Designing a small binder for an OmpR/PhoB-type domain

The chemical problem at this site is a surface crowded with arginines. Their charged tips invite acidic partners, while their long stems and a nearby valine and alanine offer nonpolar surface to pack against. The target is an OmpR/PhoB-type domain-containing protein from an unclassified Cryobacterium, possibly just one domain of it, and the binder is a 71-residue miniprotein.

Target sequence: MELHGRAHGRLDNAGGPVEISPRHAEILTLLAWNRDGLSADRLSLLLTDQTNAVDNLRAEMVRLRRVLEQTSPRIGIASRPYRLETSVELDAQRVLASLERGAHRVALGAYRGPVLPSSTAPGIVQIRAEISARLRQAMLSDASAELLLEYARTDEATYDAEVWRACLELLPARSPKRASVVARLNRIEDELRPDGSAAPARNIPQR

Starting binder: MADDADITISIQFRRQGDGYIVRVIATDPDGRTETREFPASADSDSDEEIQRTVARIEAFEDELIERLARR

Predicted structure:
Amino acid sequence: MELHGRAHGRLDNAGGPVEISPRHAEILTLLAWNRDGLSADRLSLLLTDQTNAVDNLRAEMVRLRRVLEQTSPRIGIASRPYRLETSVELDAQRVLASLERGAHRVALGAYRGPVLPSSTAPGIVQIRAEISARLRQAMLSDASAELLLEYARTDEATYDAEVWRACLELLPARSPKRASVVARLNRIEDELRPDGSAAPARNIPQR
Amino acid sequence: MADDADITISIQFRRQGDGYIVRVIATDPDGRTETREFPASADSDSDEEIQRTVARIEAFEDELIERLARR
């Protein structure tokens, strides 16, 4: 199921891709992330912190099962606890697995933005934050200069001064890319200045 | 005698005509099964039909768990 940078989930079926509602994408993501299953109470808390959420969840599970019968009938959902009866692979899990094995270029190529970025569901916010933090840490710790520059240019990292400083530290002294990195750092630092006074251009010593 | 925590519930929706057959399947750790099914409307926009379906599923879950627990 495709989640990165999407308001709706996308299931890959034998008959072609199927777009699913944001709520159904959240439920399927949480169940795929928690393969041992989730009680109705626990799944409700991961979807919302409001009272009476369990009754709303039970109704939504009926709607989801109907949608799955029409679109992806191989996907079954058991009760007590709620769990997937078949494997549903998430692109988010592929990103995480690639990072864990050190395949950081593969992970960045699969990462197409935050997991379900429009979701406010607590369990989705936690998954999104975990993957984003692990990606950032892997890039800062282990990436080549070329890979780190690619990450730095993503929407998530483009204003991250620590990432751009790390790029400058990894680039060879004669790299033609240093001038653009210095220009980006100067722009980020200028945006942090409330009075608009220009500091001298950041002159990074050449090696 | 099975513990309620060890009983597995599977829910199946199968399209039949203009509606669905909803099947509730309970299985104990020994592999013994109890099953109930009922027809439901395909009117997915009706909150009343959804709530009737939820109530029937829950009633059958409780019934089937109790039947398996008596063994």

All structures and binding effects here are computed estimates that still await experimental testing.

The starting binder rests its first two strands on the target's Arg65, Arg66, Glu69 and Ser79, and its helix on the target's Arg58, Ala59, Val62, Arg63 and Arg80. Every swap is made in the binder, and each candidate is compared with the baseline, the best design so far.

Candidate 1. Ser41→Ala in the third strand and Glu58→Asp in the helix reduce predicted binding. The shorter aspartate gives up the glutamate's packing and salt bridge with target Arg58, and position 41 loses its backbone hydrogen bond to target Arg66. Binder Ser44 and Asp45 pick up Arg66, apparently without compensating. The glutamate's reach may matter, but the two swaps cannot be separated, and neither is kept.

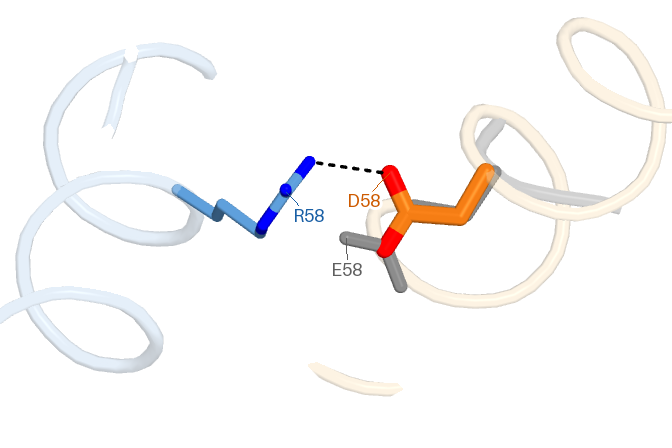
Glu58→Asp beside target Arg58, with the old side chain in gray, the new one in orange and target residues in blue. Here and below, any dashes link polar atoms that lie close in one sampled model; only those that persist from model to model count as bonds in the text.

Candidate 2. Phe13→Leu, in the first strand, improves predicted binding. The phenylalanine lies against target Val62, Arg65 and Arg66; leucine keeps the arginines and trades Val62 for Glu69. A compact, flexible hydrocarbon may settle among these long side chains more easily than a rigid ring. This design becomes the baseline.

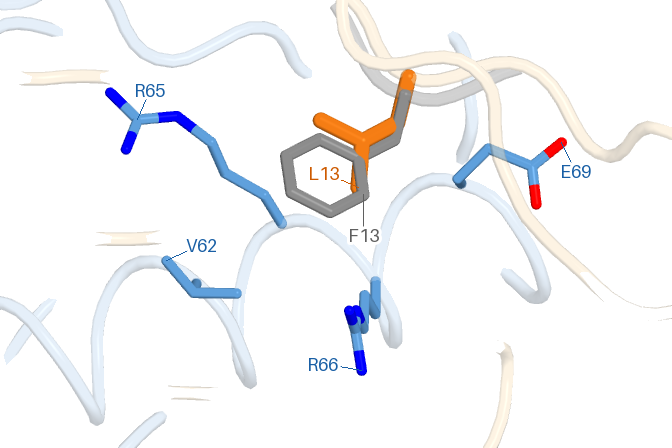
Phe13→Leu with target Val62, Arg65, Arg66 and Glu69.

Candidate 3. Arg14→Glu in the first strand, with Glu61→Lys in the helix, ranks far worse. In the baseline, Arg14 only grazes target Glu69, while Glu61 hydrogen-bonds to target Ser79 and forms a salt bridge with target Arg80. The variant cannot be placed reliably on the target, so its contacts are unknown. Both reversals would bring like charges together, a plausible cause, and both are dropped.

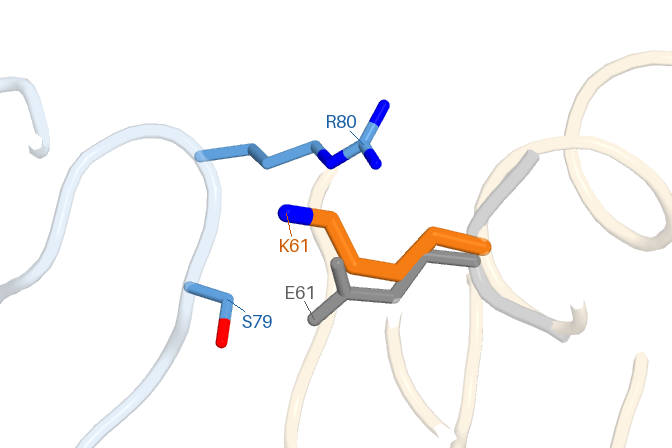
Glu61→Lys near target Ser79 and Arg80, with the variant overlaid on the earlier design's pose.

Candidate 4. Glu49→Arg, in the helix, brings a large predicted loss. The glutamate only brushes target Arg66, the arginine finds no lasting partner, and binder Leu13 slips off target Glu69. These small contact changes hardly explain the drop; added positive charge near an arginine-rich surface may be responsible. Glu49 stays.

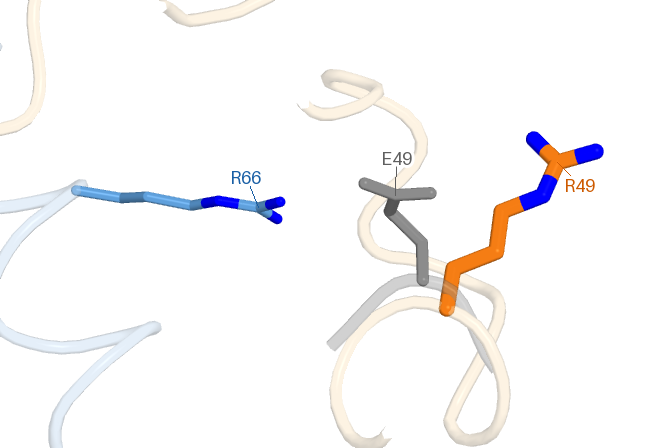
Glu49→Arg near target Arg66.

Candidate 5. With Ala5→Asp in a loop and Ile11→Pro in the first strand, predicted binding is essentially unchanged. Position 5 has no persistent target contact either way. Proline keeps the isoleucine's packing on target Arg65, adds a backbone hydrogen bond to it and reaches target Ser79, while binder Asp45 pairs with target Arg66. However, binder Ile9 loses its packing on Ser79 and Leu13 leaves target Glu69. The baseline stands.

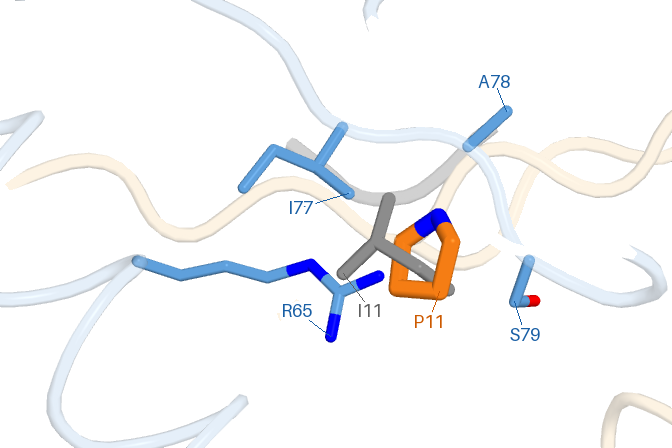
Ile11→Pro with target Arg65, Ile77, Ala78 and Ser79.

Candidate 6. Ile11→Pro alone also scores level with the baseline. The proline makes the same contacts with target Arg65 and Ser79, at the same cost to binder Ile9 and Leu13. The gains and losses seem to cancel, and Ala5→Asp evidently added little. Ile11 is retained.

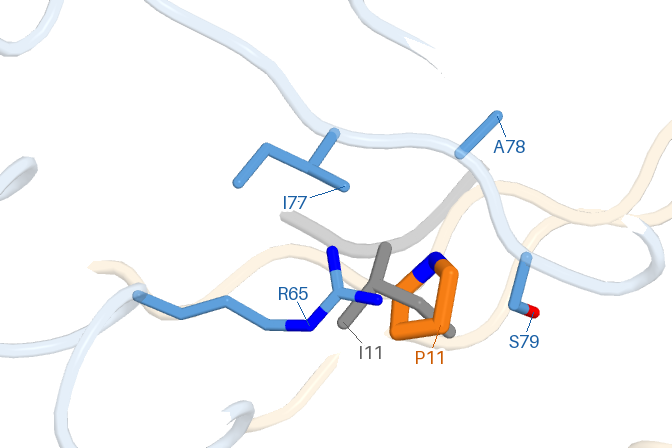
Ile11→Pro as a single swap, beside target Arg65, Ile77, Ala78 and Ser79.

Candidate 7. Gln12→Arg, in the first strand, leaves the ranking about the same. Glutamine has no stable partner on the target, whereas arginine forms a salt bridge with target Glu85. An exposed ion pair may barely repay the cost of shedding water and restraining a long side chain. The swap is not adopted.

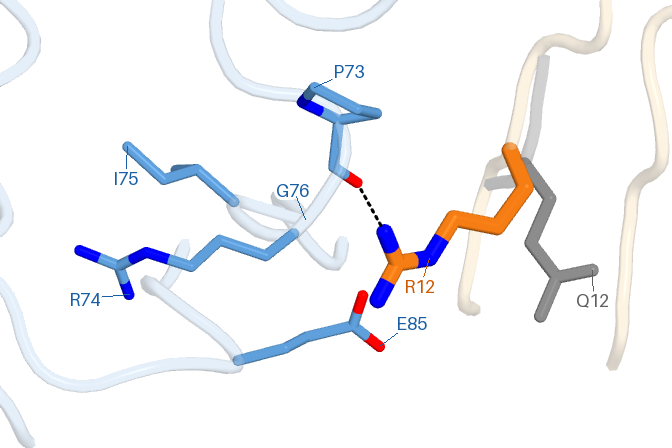
Gln12→Arg with target Glu85 and the loop from Pro73 to Gly76.

Candidate 8. Leu13→Met in the first strand and Asp62→Pro in the helix score far below the baseline. Methionine stays on target Arg65 and Arg66 but exchanges Glu69 for Val62. Proline removes the aspartate's salt bridge with target Arg80, and neighboring binder Glu61 loses both Arg80 and Ser79. A helix distorted by proline is a likely explanation, although methionine may contribute. Both swaps are discarded.

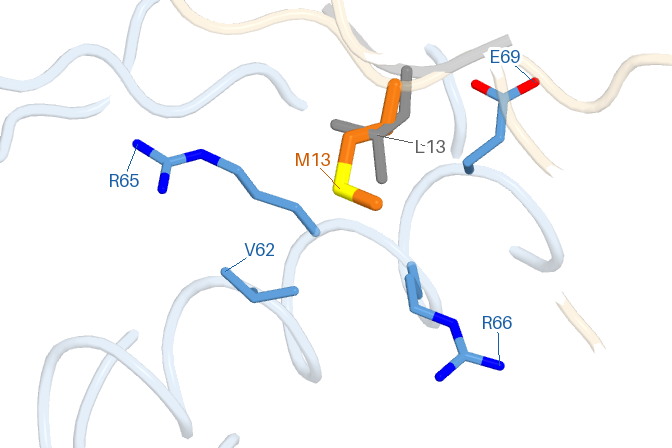
Leu13→Met with target Val62, Arg65, Arg66 and Glu69.

Candidate 9. Arg14→Asn makes no clear difference to predicted binding. Both side chains sit at the fringe of target Glu69, so the positive charge on this strand position appears dispensable. The baseline keeps Arg14.

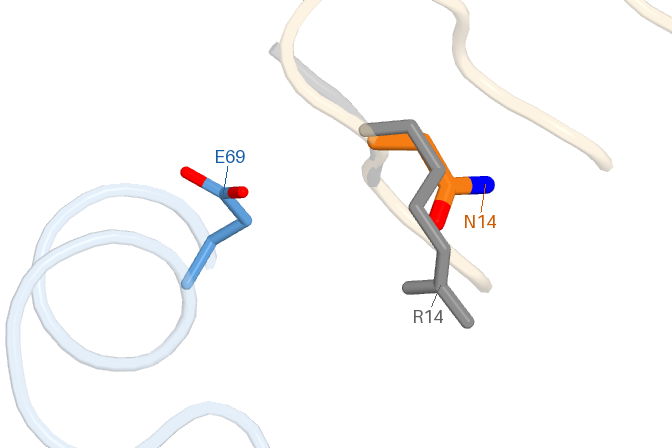
Arg14→Asn near target Glu69.

Candidate 10. Leu13→Tyr sharply reduces predicted binding. Tyrosine touches the same target residues as leucine, Arg65, Arg66 and Glu69, but its surroundings shift. Binder Tyr20 comes off Arg66, and binder Glu61 loses its hydrogen bond to target Ser79 and its packing on target Arg80. As with phenylalanine, the ring may be too bulky here, and the hydroxyl could worsen the fit. Leucine remains.

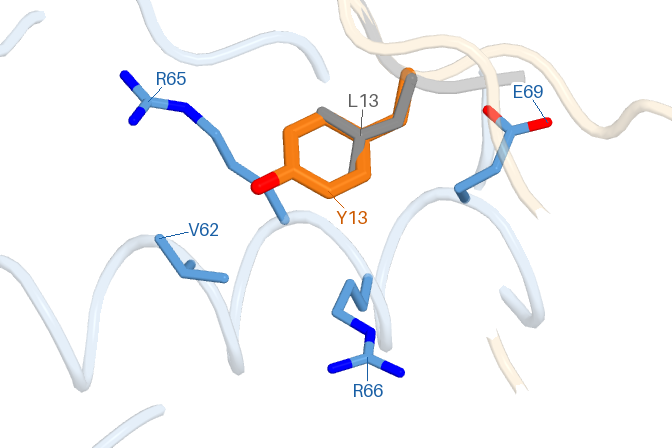
Leu13→Tyr with target Val62, Arg65, Arg66 and Glu69.

Candidate 11. Ile11→Val and Leu13→Ile, both in the first strand, give a predicted loss. Valine preserves the contact with target Arg65, while isoleucine shifts from target Glu69 toward Val62. Binder Tyr20 also loses Glu69, though Arg14 gains a salt bridge with it, and hydrogen bonding to target Arg66 passes from binder Ser41 to Ser44. Branching next to the backbone may suit position 13 poorly, but the valine could share the blame. Neither swap is carried forward.

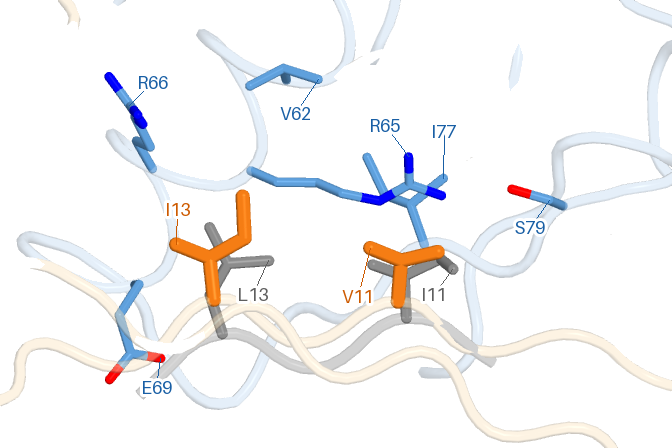
Leu13→Ile and Ile11→Val with target Val62, Arg65, Arg66, Glu69, Ile77 and Ser79.

Candidate 12. Gln51→Trp, in the helix, ranks worse. Glutamine scarcely reaches target Asp55 and Ala59, whereas tryptophan packs against both. The extra contact does not explain the loss, though covering a carboxylate with a largely nonpolar ring could be costly. Gln51 stays.

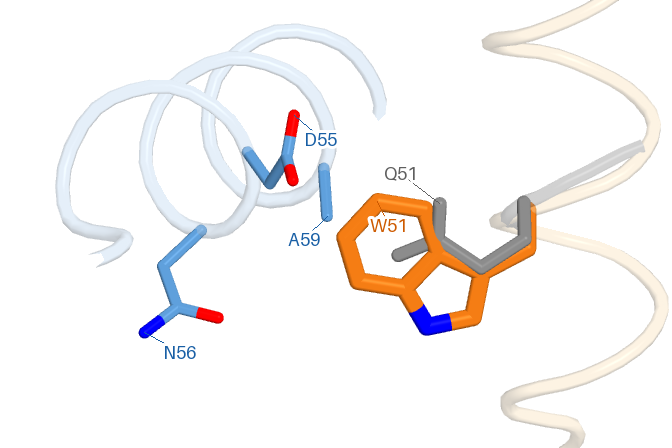
Gln51→Trp with target Asp55, Asn56 and Ala59.

Candidate 13. Ile9→Ala in the first strand, with Ala40→Pro in the third, lowers predicted binding substantially. Alanine keeps the backbone hydrogen bond to target Ser79 but lacks the isoleucine's packing there. Position 40 loses its faint contact with target Arg66, adjacent binder Ser41 loses its hydrogen bond to that arginine, and Leu13 leaves target Glu69. Either lost packing or a proline-disturbed strand could account for this, and both swaps are set aside.

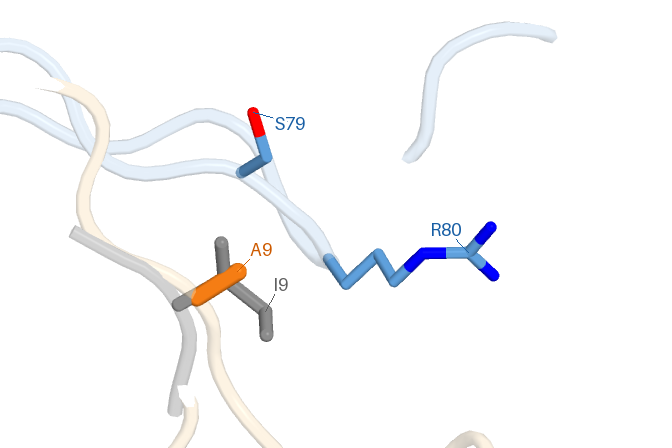
Ile9→Ala with target Ser79 and Arg80.

Candidate 14. Tyr20→Trp in the second strand and Ile50→Val in the helix score below the baseline. Tryptophan still covers target Arg66 and Glu69, but merely packs against target Gln70, where tyrosine makes a hydrogen bond. Valine retains target Ala59 and Arg63 and adds Val62. The hydrogen bonds from binder Ser41 and Glu61 also disappear. These polar losses may outweigh the added packing, and the baseline holds.

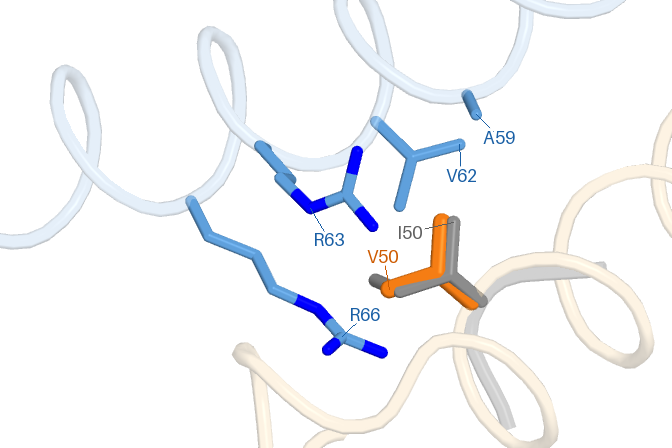
Ile50→Val with target Ala59, Val62, Arg63 and Arg66.

Candidate 15. Val54→Ala and Glu61→Ser, both in the helix, yield a predicted gain. Alanine still packs against target Arg58, while serine gives up the glutamate's bonds to target Ser79 and Arg80. Binder Ile9 now packs against Arg80, binder Glu58 gains a backbone hydrogen bond to it, and binder Ile50 reaches target Arg66. Smaller side chains may let the helix seat better, although neither swap is tested alone. Both are kept.

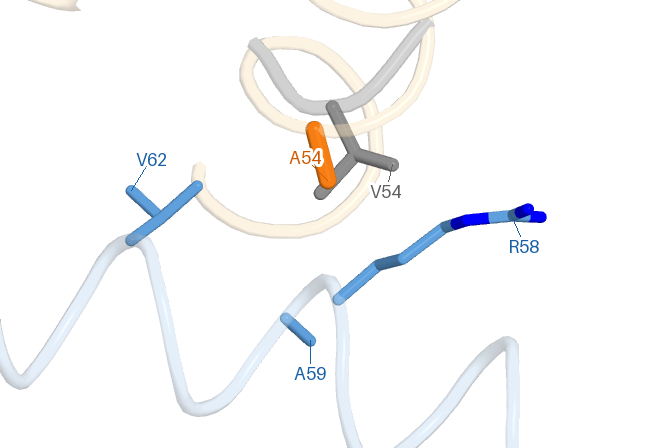
Val54→Ala with target Arg58, Ala59 and Val62.

Candidate 15 is the best design overall, carrying Phe13→Leu, Val54→Ala and Glu61→Ser. It ranks above the start, and its interface is modelled with confidence.

Final binder: MADDADITISIQLRRQGDGYIVRVIATDPDGRTETREFPASADSDSDEEIQRTAARIEAFSDELIERLARR

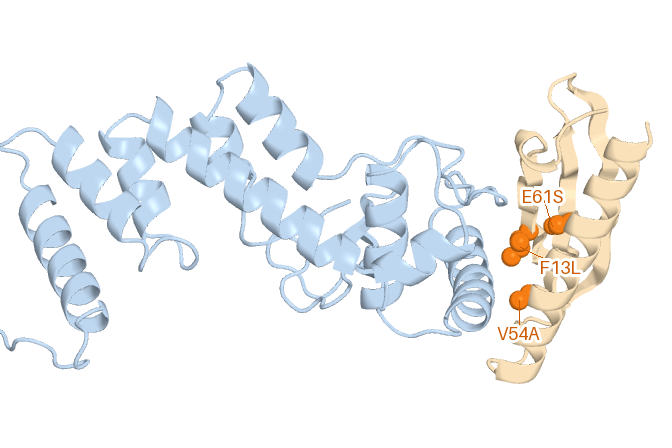
The final complex, with the target in pale blue, the binder in pale orange and side chains that differ from the start as orange spheres.

For this target, the predictions favor moderately sized nonpolar groups on the arginine stems and acids at their tips. On the binder's strands, that means Ile9 against target Ser79 and Arg80, isoleucine or proline at position 11 on target Arg65, Leu13 among target Arg65, Arg66 and Glu69, and Tyr20 hydrogen-bonded to target Gln70. Leucine at 13 has the most direct support, from single swaps.

On the binder's helix, the favored design packs Ile50 and Thr53 around target Val62 and uses small residues at 54 and 61, supported only as a pair. Its acids are Asp47 for target Arg63, Glu58 for target Arg58 and Arg80, and Asp62 for Arg80.

The predictions disfavor aromatic rings at binder position 13, tryptophan at 51 and arginine at 49. Combined swaps also suggest avoiding charge reversal at 14 and 61, proline at 40 or 62, and shorter side chains at 9 or 58. Added contacts alone do not guarantee a predicted gain.